The target was a DUF6985 domain-containing protein from Eubacteriales.

Target sequence: MSKEKFLIWGRAFELNVQYDCYEDEDILPAQKVAFAFFKGEADHILNSDQEIKKYCLENNGAEIGEVIDNIFKYVIPVSIFVKRDEKKHVVAVMCNYKFDIEHGIALLFVNEKLVQIGSQDIVS

Starting minibinder sequence: MLTKEEKEERHKLRRLLKMASFKLAYAEKLKASGGGGDEFDFIEEQIKVYEAKAKELKEALKQ

A model of the two together, with the target as the first chain:
Amino acid sequence: MSKEKFLIWGRAFELNVQYDCYEDEDILPAQKVAFAFFKGEADHILNSDQEIKKYCLENNGAEIGEVIDNIFKYVIPVSIFVKRDEKKHVVAVMCNYKFDIEHGIALLFVNEKLVQIGSQDIVS
Amino acid sequence: MLTKEEKEERHKLRRLLKMASFKLAYAEKLKASGGGGDEFDFIEEQIKVYEAKAKELKEALKQ
């Protein structure tokens, strides 16, 4: 299990990388490529906390209020998930979430662009 | 020999177990380092939830 360093929303993390892989199969070369492209763009695509703050306020604004000063009071990145796909780079940042400890938050990236924020179910 | 449907279900359970295990390890690391500060106030609740989930998934994988 490899660990990789990321700067996410202004804070450094060392995160495990989980490659989606069947029990009796190996990681696809395409998954390694997908992670490499994601890692190369990470500083750009993981810089802003605007979208994750918006998600939290839309879903739990009643508990939070109108403004989030420190996103890390609510959301902590935990791992990187690389889906099994040969045609697209599908990579998610998996996070713990204060208001849904069991399901958390996933930020789903396709070809190095954020396409969805939701519970961990969105990476299924 | 497992069916395709059984392989896919087992794959999903293994993925969820690894995810719960990573979350548990991270929460335990924060607790050991002095409680996470301003990041999460619910470290002990996190540990309980992730331990229970990991245990549930391990039992499901035995079947």

Nobody has measured how tightly any of these designs bind; the structures and the binding outcomes are all computed predictions.

The first mutant carried two changes to the starting design: valine in place of Arg15 and phenylalanine in place of Glu39. Arg15, on the binder's first helix, lay against the target's Phe81 and hydrogen-bonded to its Ser124. Glu39, in the loop between the helices, formed a salt bridge with the target's Arg11 and touched its Ile76. What the pair did to predicted binding was strengthen it, so both changes were kept and this mutant became the current lead. Val15 still packed against Phe81, and its backbone hydrogen-bonded to the target's Gln18. Phe39 kept the contact with Ile76 but gave up the salt bridge. Two apolar side chains facing apolar target residues may explain the gain, though the pair was not separated.

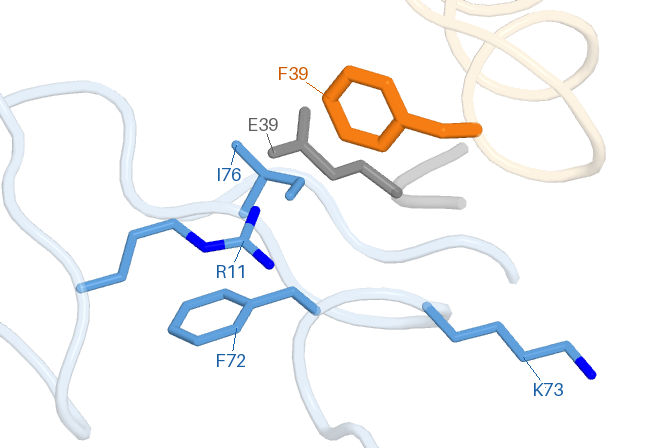
Close-up of phenylalanine in place of Glu39 near the target's Arg11, Phe72, Lys73 and Ile76, with the old side chain gray, the new one orange and the target's residues blue. Here and below, any dashes link polar atoms that lie close in one sampled model; only those that persist from model to model count as bonds in the text.

The next mutant placed tyrosine at the same loop position, in place of Phe39, which rested on the target's Ile76. The substitution was predicted to be neutral with respect to affinity for the target, and the current lead stayed as it was. Tyr39 rested on Ile76 just as Phe39 had. Both side chains are aromatic, which probably mattered more here than the added hydroxyl group.

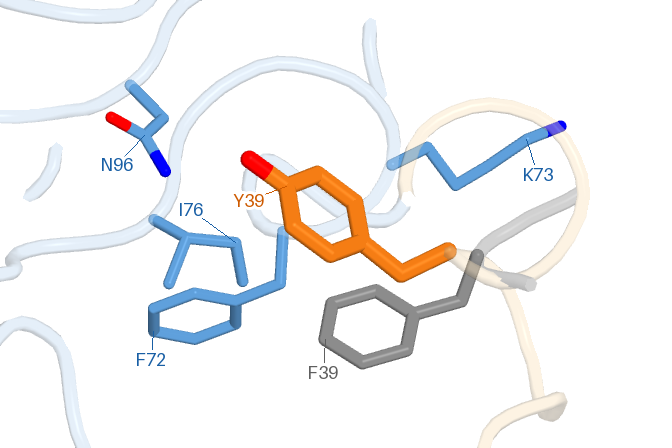
Close-up of tyrosine in place of Phe39, with the target's Phe72, Lys73, Ile76 and Asn96.

Another mutant combined leucine in place of Asp38 with arginine in place of Lys53. Asp38, in the binder's loop, sat against the target's Lys73. Lys53, on the second helix, formed a salt bridge with the target's Glu102. With both changes in place, binding to the target was predicted to be worse, and neither was carried forward. Leu38 had only marginal contact with Lys73, and Arg53 had little more with Glu102. The binder's Tyr50 also lost its packing on the target's Asn96. Leucine has no charge to offer a lysine, which may account for part of the loss. Arginine, however, carries the same charge as lysine, so the contacts do not explain why the salt bridge at position 53 disappeared.

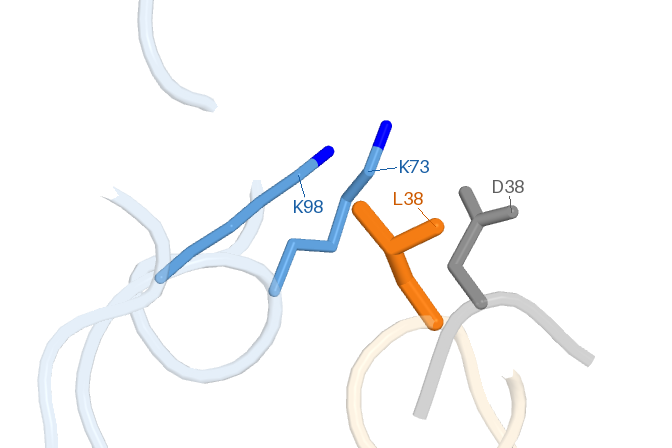
Close-up of leucine in place of Asp38, with the target's Lys73 and Lys98.

Two neighbors on the first helix changed together in the following mutant: asparagine in place of Phe22 and phenylalanine in place of Lys23. Phe22 packed on the target's Met1, Asn16, Gln18 and Ser79. Lys23 packed on Val78 and Asn96 and hydrogen-bonded to Gln120. Relative to the current lead, this mutant was predicted to bind worse, so the lead kept Phe22 and Lys23. The model did not settle on a trustworthy placement for either new side chain, so no new contacts can be described. One plausible cause is that the swap removed a large apolar group from one position and a charged, hydrogen-bonding group from the next.

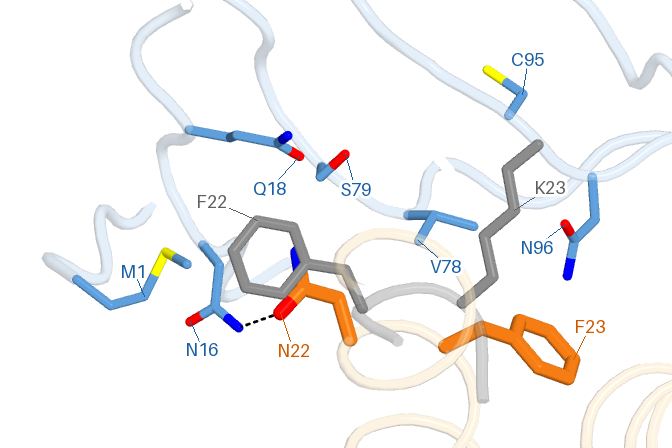
Close-up of asparagine in place of Phe22 and phenylalanine in place of Lys23, with the target's Met1, Asn16, Gln18, Val78, Ser79, Cys95 and Asn96.

Farther along the same helix, a mutant had arginine in place of Lys29, which lay close to the target's Lys3, a residue of like charge. Seemingly, this mutant's predicted affinity for the target was the same as that of the current lead, which did not change. Arg29 was also positively charged and sat near Lys3 in the same way. Swapping one positive charge for another probably left the situation much as it had been.

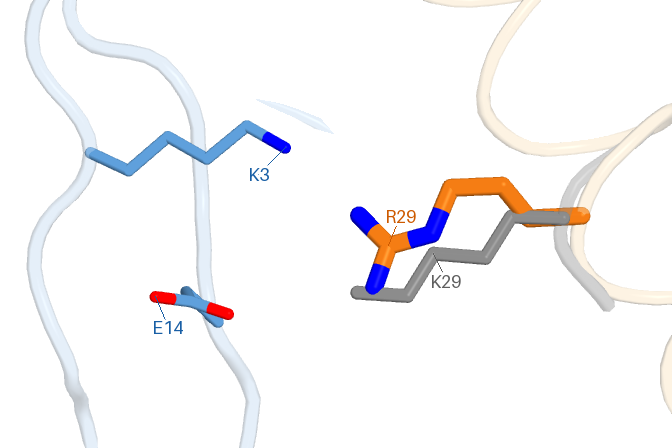
Close-up of arginine in place of Lys29, with the target's Lys3 and Glu14.

The next mutant had glutamate in place of Arg10 and histidine in place of Val15, both on the first helix. Arg10 formed a salt bridge with the target's Glu23. Val15 packed on Phe81, and its backbone hydrogen-bonded to Gln18. What the two changes did to predicted binding was weaken it, by a large margin, and neither was kept. No reliable placement emerged for Glu10 or His15, so their contacts remain unknown. A likely contributor was charge: Glu10 would have brought a negative group toward a target loop that already held Asp20, Glu23, Asp24 and Glu25. The part played by His15 cannot be separated.

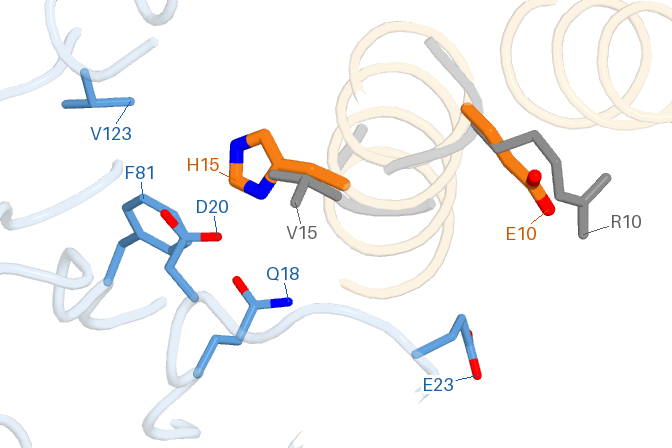
Close-up of histidine in place of Val15 and glutamate in place of Arg10, with the target's Gln18, Asp20, Glu23, Phe81 and Val123.

Position 23 was then changed alone, with arginine in place of Lys23. The lysine packed on the target's Val78 and Asn96 and hydrogen-bonded to Gln120. The substitution was predicted to be neutral with respect to affinity, and lysine stayed in the current lead. Arg23 kept the hydrogen bond to Gln120 and added others to Asn96 and to the backbone of Cys95. The binder's Lys53 also packed on Glu102. The contacts do not show why these additions brought no predicted gain.

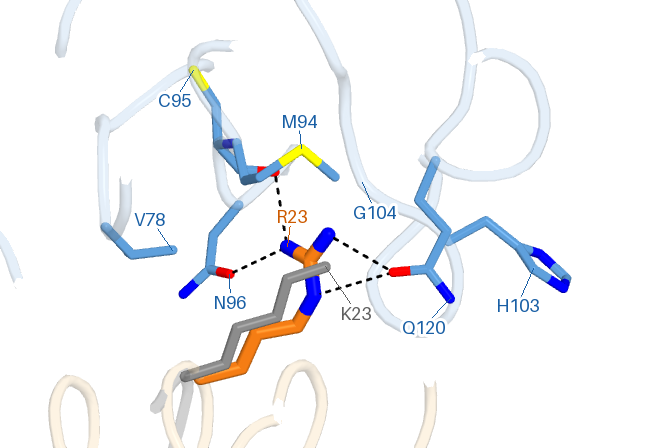
Close-up of arginine in place of Lys23, with the target's Val78, Met94, Cys95, Asn96, His103, Gly104 and Gln120.

On the second helix, a mutant paired tyrosine in place of Glu45 with glutamate in place of Lys53. Glu45 packed on the target's Ile101, while Lys53 formed a salt bridge with Glu102. Under these changes, binding to the target was predicted to be worse, and both were dropped. Tyr45 still packed on Ile101, but Glu53 scarcely met Glu102 or Gln120. Lys23 gained a hydrogen bond to the backbone of Glu102. The loss may have come from setting one negative charge near another at position 53, though the effect of Tyr45 was not isolated.

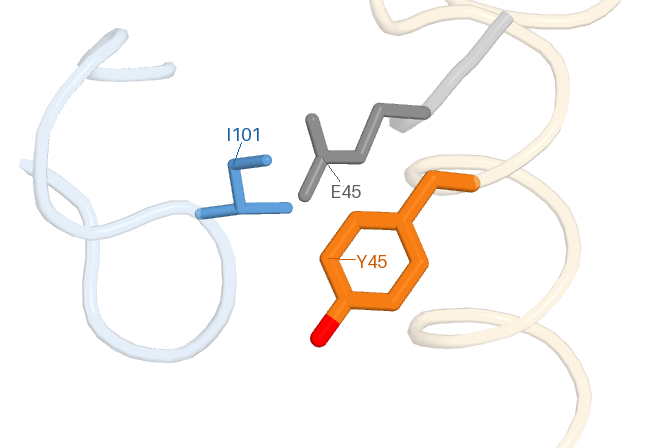
Close-up of tyrosine in place of Glu45, with the target's Ile101.

A further mutant had arginine in place of Lys7, near the start of the first helix, and isoleucine in place of Phe42, in the loop. In the current lead, Lys7 held no steady contact with the target, and Phe42 packed on Lys98. Relative to that lead, the mutant was predicted to bind better, and it became the new current lead with both changes. Arg7 packed on the target's Tyr22 and formed salt bridges with Asp24 and Glu25. Ile42 packed on Ile101 as well as Lys98. Nearby, Asp38 now reached Phe72, and Phe39 reached Lys73 and Tyr74. The new pairing of opposite charges at position 7 was a plausible source of the gain, but Ile42 may have contributed too.

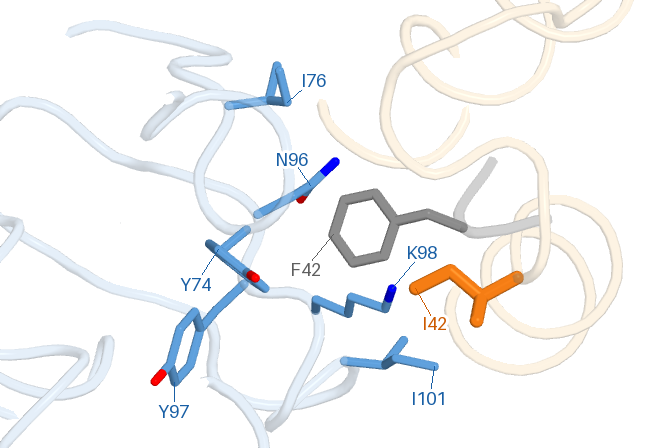
Close-up of isoleucine in place of Phe42, with the target's Tyr74, Ile76, Asn96, Tyr97, Lys98 and Ile101.

The next mutant had tryptophan in place of Tyr26, on the first helix, and glutamate in place of Asp38, in the loop. Tyr26 packed on the target's Ile76. Asp38 formed a salt bridge with Arg11 and packed on Phe72 and Ile76. Seemingly, the mutant's predicted affinity for the target was higher than that of the current lead, and it took over that role. Trp26 packed on Val78 and Asn96 in addition to Ile76. Glu38 kept the salt bridge, hydrogen-bonded to Asn70, and packed on Phe72 and Lys73. Both new side chains were larger and made more contacts, which may be why the pair helped; neither was tested alone.

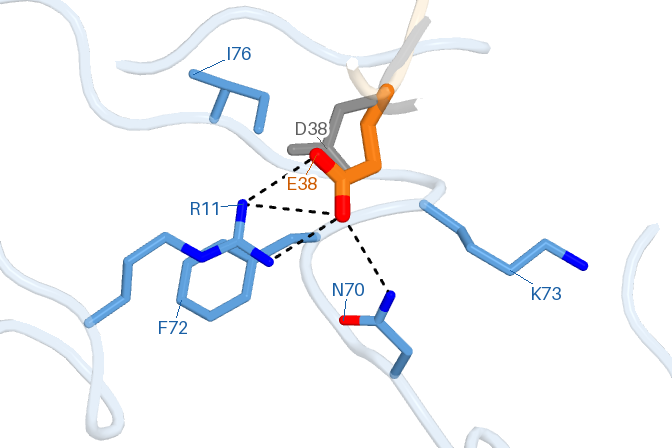
Close-up of glutamate in place of Asp38, with the target's Arg11, Asn70, Phe72, Lys73 and Ile76.

Another mutant had methionine in place of Phe39 and glutamate in place of Gln46. By this stage Phe39 packed on a broad set of target residues: Lys73, Tyr74, Val75, Ile76, Asn96, Tyr97 and Lys98. Gln46, on the second helix, packed on Ile101. What the two changes did to predicted binding was weaken it severely, so the lead kept Phe39 and Gln46. Met39 packed only on Ile101, and Glu46 made slight contact with Glu102. The binder's Glu38 lost its contacts with Asn70 and Phe72, and Met19 lost Gln120, although Lys23 gained a hydrogen bond to the backbone of Glu102. Losing the aromatic ring's wide contact may have been costly, but the share due to Glu46 is unknown.

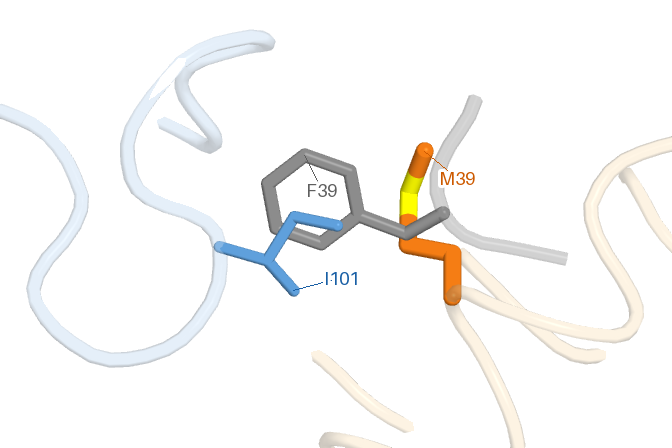
Close-up of methionine in place of Phe39, with the target's Ile101 and the old binder laid onto the new pose.

The next mutant made two conservative changes, lysine in place of Arg14 and aspartate in place of Glu38. Arg14, on the first helix, hydrogen-bonded to the backbone of the target's Cys21 and both packed on and formed a salt bridge with Glu23. Glu38 bridged to Arg11, hydrogen-bonded to Asn70, and packed on Phe72 and Lys73. The double substitution was predicted to reduce affinity for the target by a wide margin, and neither change was kept. Lys14 retained only the salt bridge. Asp38 still met Arg11 and Phe72 but lost Asn70 and Lys73, and the binder's Arg10 lost its salt bridge with Glu23. The charges were unchanged, so the shorter side chain at position 38 and the loss of arginine's extra hydrogen bonding at position 14 are possible causes.

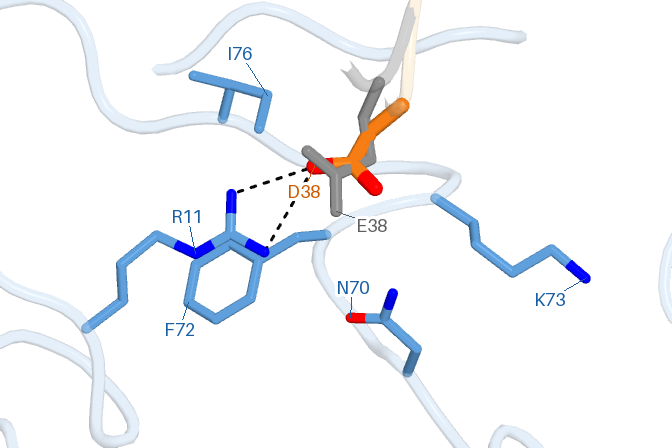
Close-up of aspartate in place of Glu38, with the target's Arg11, Asn70, Phe72, Lys73 and Ile76.

A mutant with serine in place of Met19 and leucine in place of Phe39 followed. Met19, on the first helix, packed on the target's Phe81, Met94 and Gln120. Phe39 had the same seven neighbors as before. With both changes, binding to the target was predicted to be far worse, and the current lead stood. Ser19 made only faint contact with Gln18 and Gln120. Leu39 kept Tyr74, Ile76, Asn96 and Lys98 but lost the other three, and Lys23 lost its hydrogen bond to Gln120. Both replacements were smaller, which probably left less surface in contact.

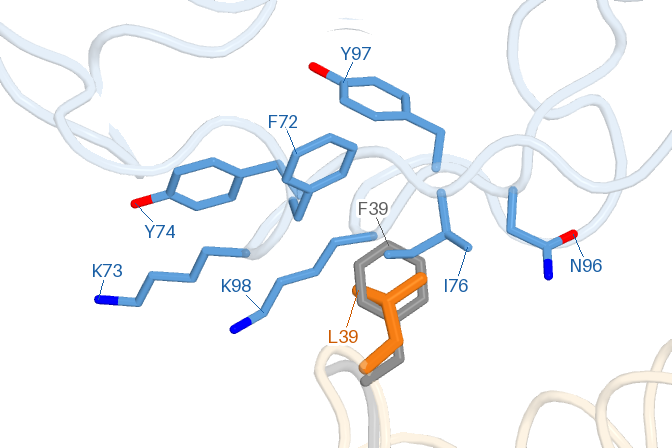
Close-up of leucine in place of Phe39, with the target's Phe72, Lys73, Tyr74, Ile76, Asn96, Tyr97 and Lys98.

The following mutant had glycine in place of Glu38 and arginine in place of Tyr50. Glu38 made the loop contacts with Arg11, Asn70, Phe72 and Lys73. Tyr50, on the second helix, hydrogen-bonded to Asn96 and packed on Ile101. Relative to the current lead, this mutant was predicted to bind far worse, and both changes were left behind. The backbone of Gly38 hydrogen-bonded to Lys98, but the former contacts were gone. Arg50 kept those of Tyr50 and added a hydrogen bond to the backbone of Ile101, while Val49 lost its packing on Glu102. Removing the charged side chain at position 38 was a likely cause, though Arg50 cannot be cleared.

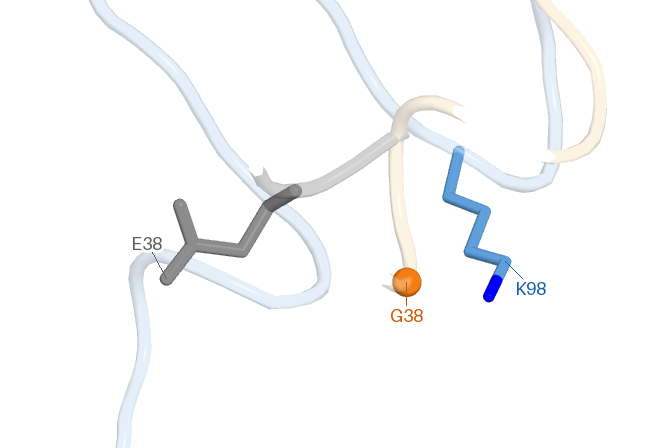
Close-up of glycine in place of Glu38, with the target's Lys98 and the old binder laid onto the new pose.

A single change came next: arginine in place of Glu8, on the first helix. Glu8 packed on the target's Tyr22 and hydrogen-bonded to it. Seemingly, the mutant's predicted affinity for the target was lower than that of the current lead, which kept glutamate. Arg8 had almost no contact with Tyr22, and the backbone of Val15 no longer hydrogen-bonded to Gln18. The lost hydrogen bond to Tyr22 may explain the drop.

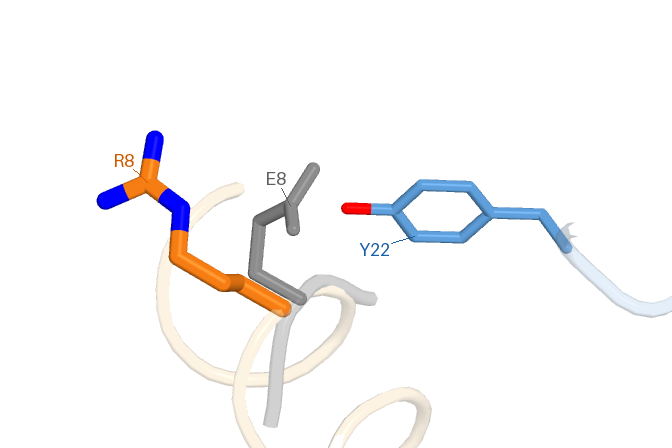
Close-up of arginine in place of Glu8, with the target's Tyr22.

Position 46 was then changed alone, with methionine in place of Gln46, which packed on the target's Ile101. What this did to predicted binding was strengthen it, and the mutant became the current lead. Met46 packed on Asn96 as well as Ile101. An apolar side chain probably suited Ile101 better than a polar one.

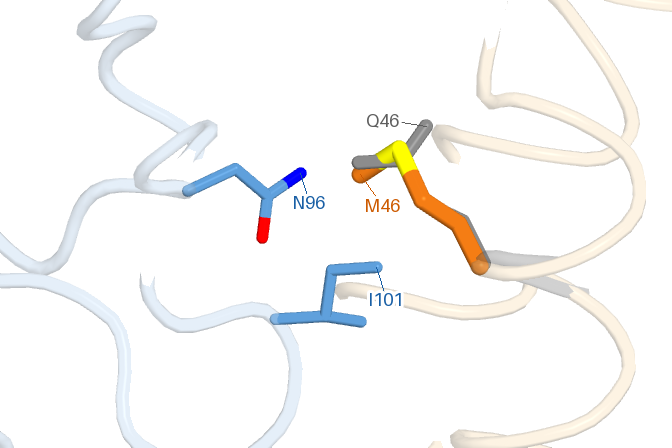
Close-up of methionine in place of Gln46, with the target's Asn96 and Ile101.

The next mutant had methionine in place of Leu2, near the start of the chain, and tyrosine in place of Met19. Leu2 had no steady contact with the target; Met19 packed on Phe81, Met94 and Gln120. Together the substitutions were predicted to be neutral with respect to affinity, and the lead was unchanged. Met2 also found no steady contact. Tyr19 kept Met94 and Gln120 but lost Phe81, and Trp26 lost Val78, while Lys23 gained a hydrogen bond to the backbone of Glu102. These gains and losses may have roughly balanced.

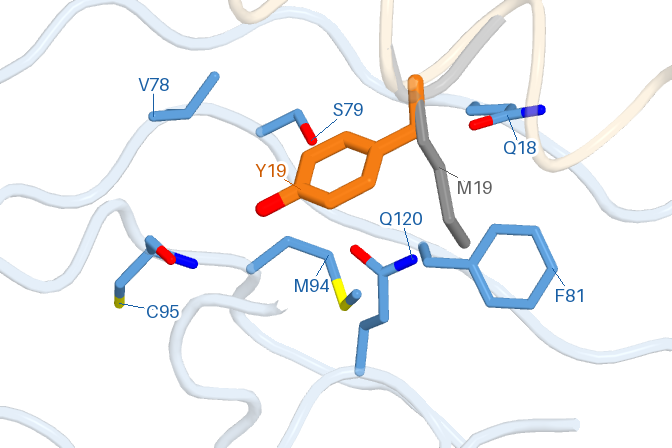
Close-up of tyrosine in place of Met19, with the target's Gln18, Val78, Ser79, Phe81, Met94, Cys95 and Gln120.

Tyrosine in place of Met19 appeared again in another mutant, this time with glutamate in place of Leu16. Leu16, on the first helix, only grazed the target's Gln120, and Met19 had its usual three neighbors. Under this pair, binding to the target was predicted to be unaffected, and neither change was adopted. Glu16 made no steady contact. Tyr19 again kept Met94 and Gln120 without Phe81, and Lys23 again hydrogen-bonded to the backbone of Glu102. Position 16 probably had too little contact with the target for its change in charge to matter.

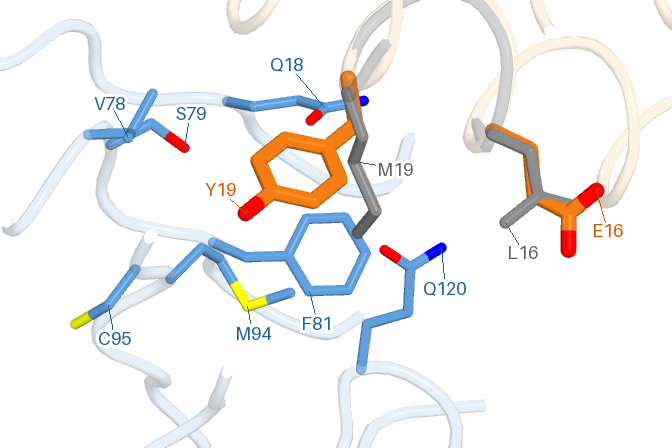
Close-up of tyrosine in place of Met19 and glutamate in place of Leu16, with the target's Gln18, Val78, Ser79, Phe81, Met94, Cys95 and Gln120.

The overall best was therefore the mutant that gained Met46. It also carried Arg7, Val15, Trp26, Glu38, Phe39 and Ile42, and its predicted binding was far better than that of the starting design.

Final binder sequence: MLTKEEREERHKLRVLLKMASFKLAWAEKLKASGGGGEFFDIIEEMIKVYEAKAKELKEALKQ

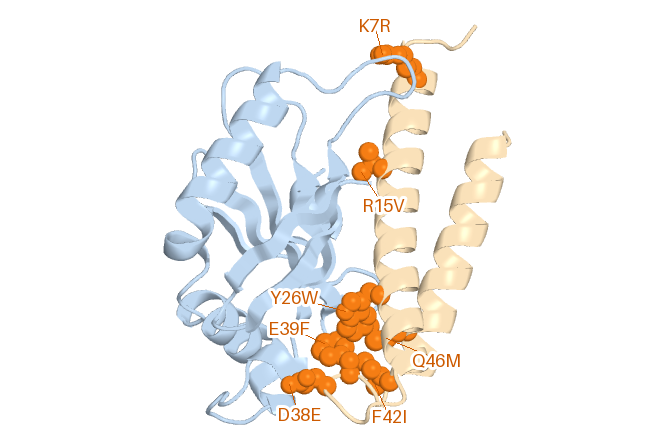
The whole final complex, with the target pale blue, the binder pale orange and the side chains that differ from the start shown as orange spheres.

Taken together, the predictions favored a binder that matched three regions of this target. The acidic loop from Asp20 to Glu25 called for positive side chains at binder positions 7, 10 and 14, with arginine in all three in the final design. Glu8 was the exception, since it paired with Tyr22 and arginine there was predicted to be worse.

The target's strand residues around Ile76, together with Phe81, favored apolar or aromatic side chains: Val15, Phe22, Trp26 and above all Phe39. Tyrosine was predicted to do as well as phenylalanine at position 39, whereas mutants with methionine or leucine there were predicted to fare far worse, each alongside a second change. Met19 could become tyrosine without predicted loss, but the mutant with serine there did badly in the predictions. Beside this patch, position 38 favored an acidic side chain that could reach Arg11, and glutamate appeared to serve better than aspartate, though always in paired tests.

Around Ile101, the predictions favored apolar Met46, supported by Ile42, Val49 and Tyr50. Next to it, Lys53 suited Glu102. Position 23 accepted lysine or arginine equally.

The changes to avoid were negative charge at positions 10 and 53, small or non-aromatic side chains at position 39, and loss of the acidic group at position 38. Several of these warnings rest on paired changes, so they are best read as leanings. Positions 2, 16 and 29 seemed to offer little leverage.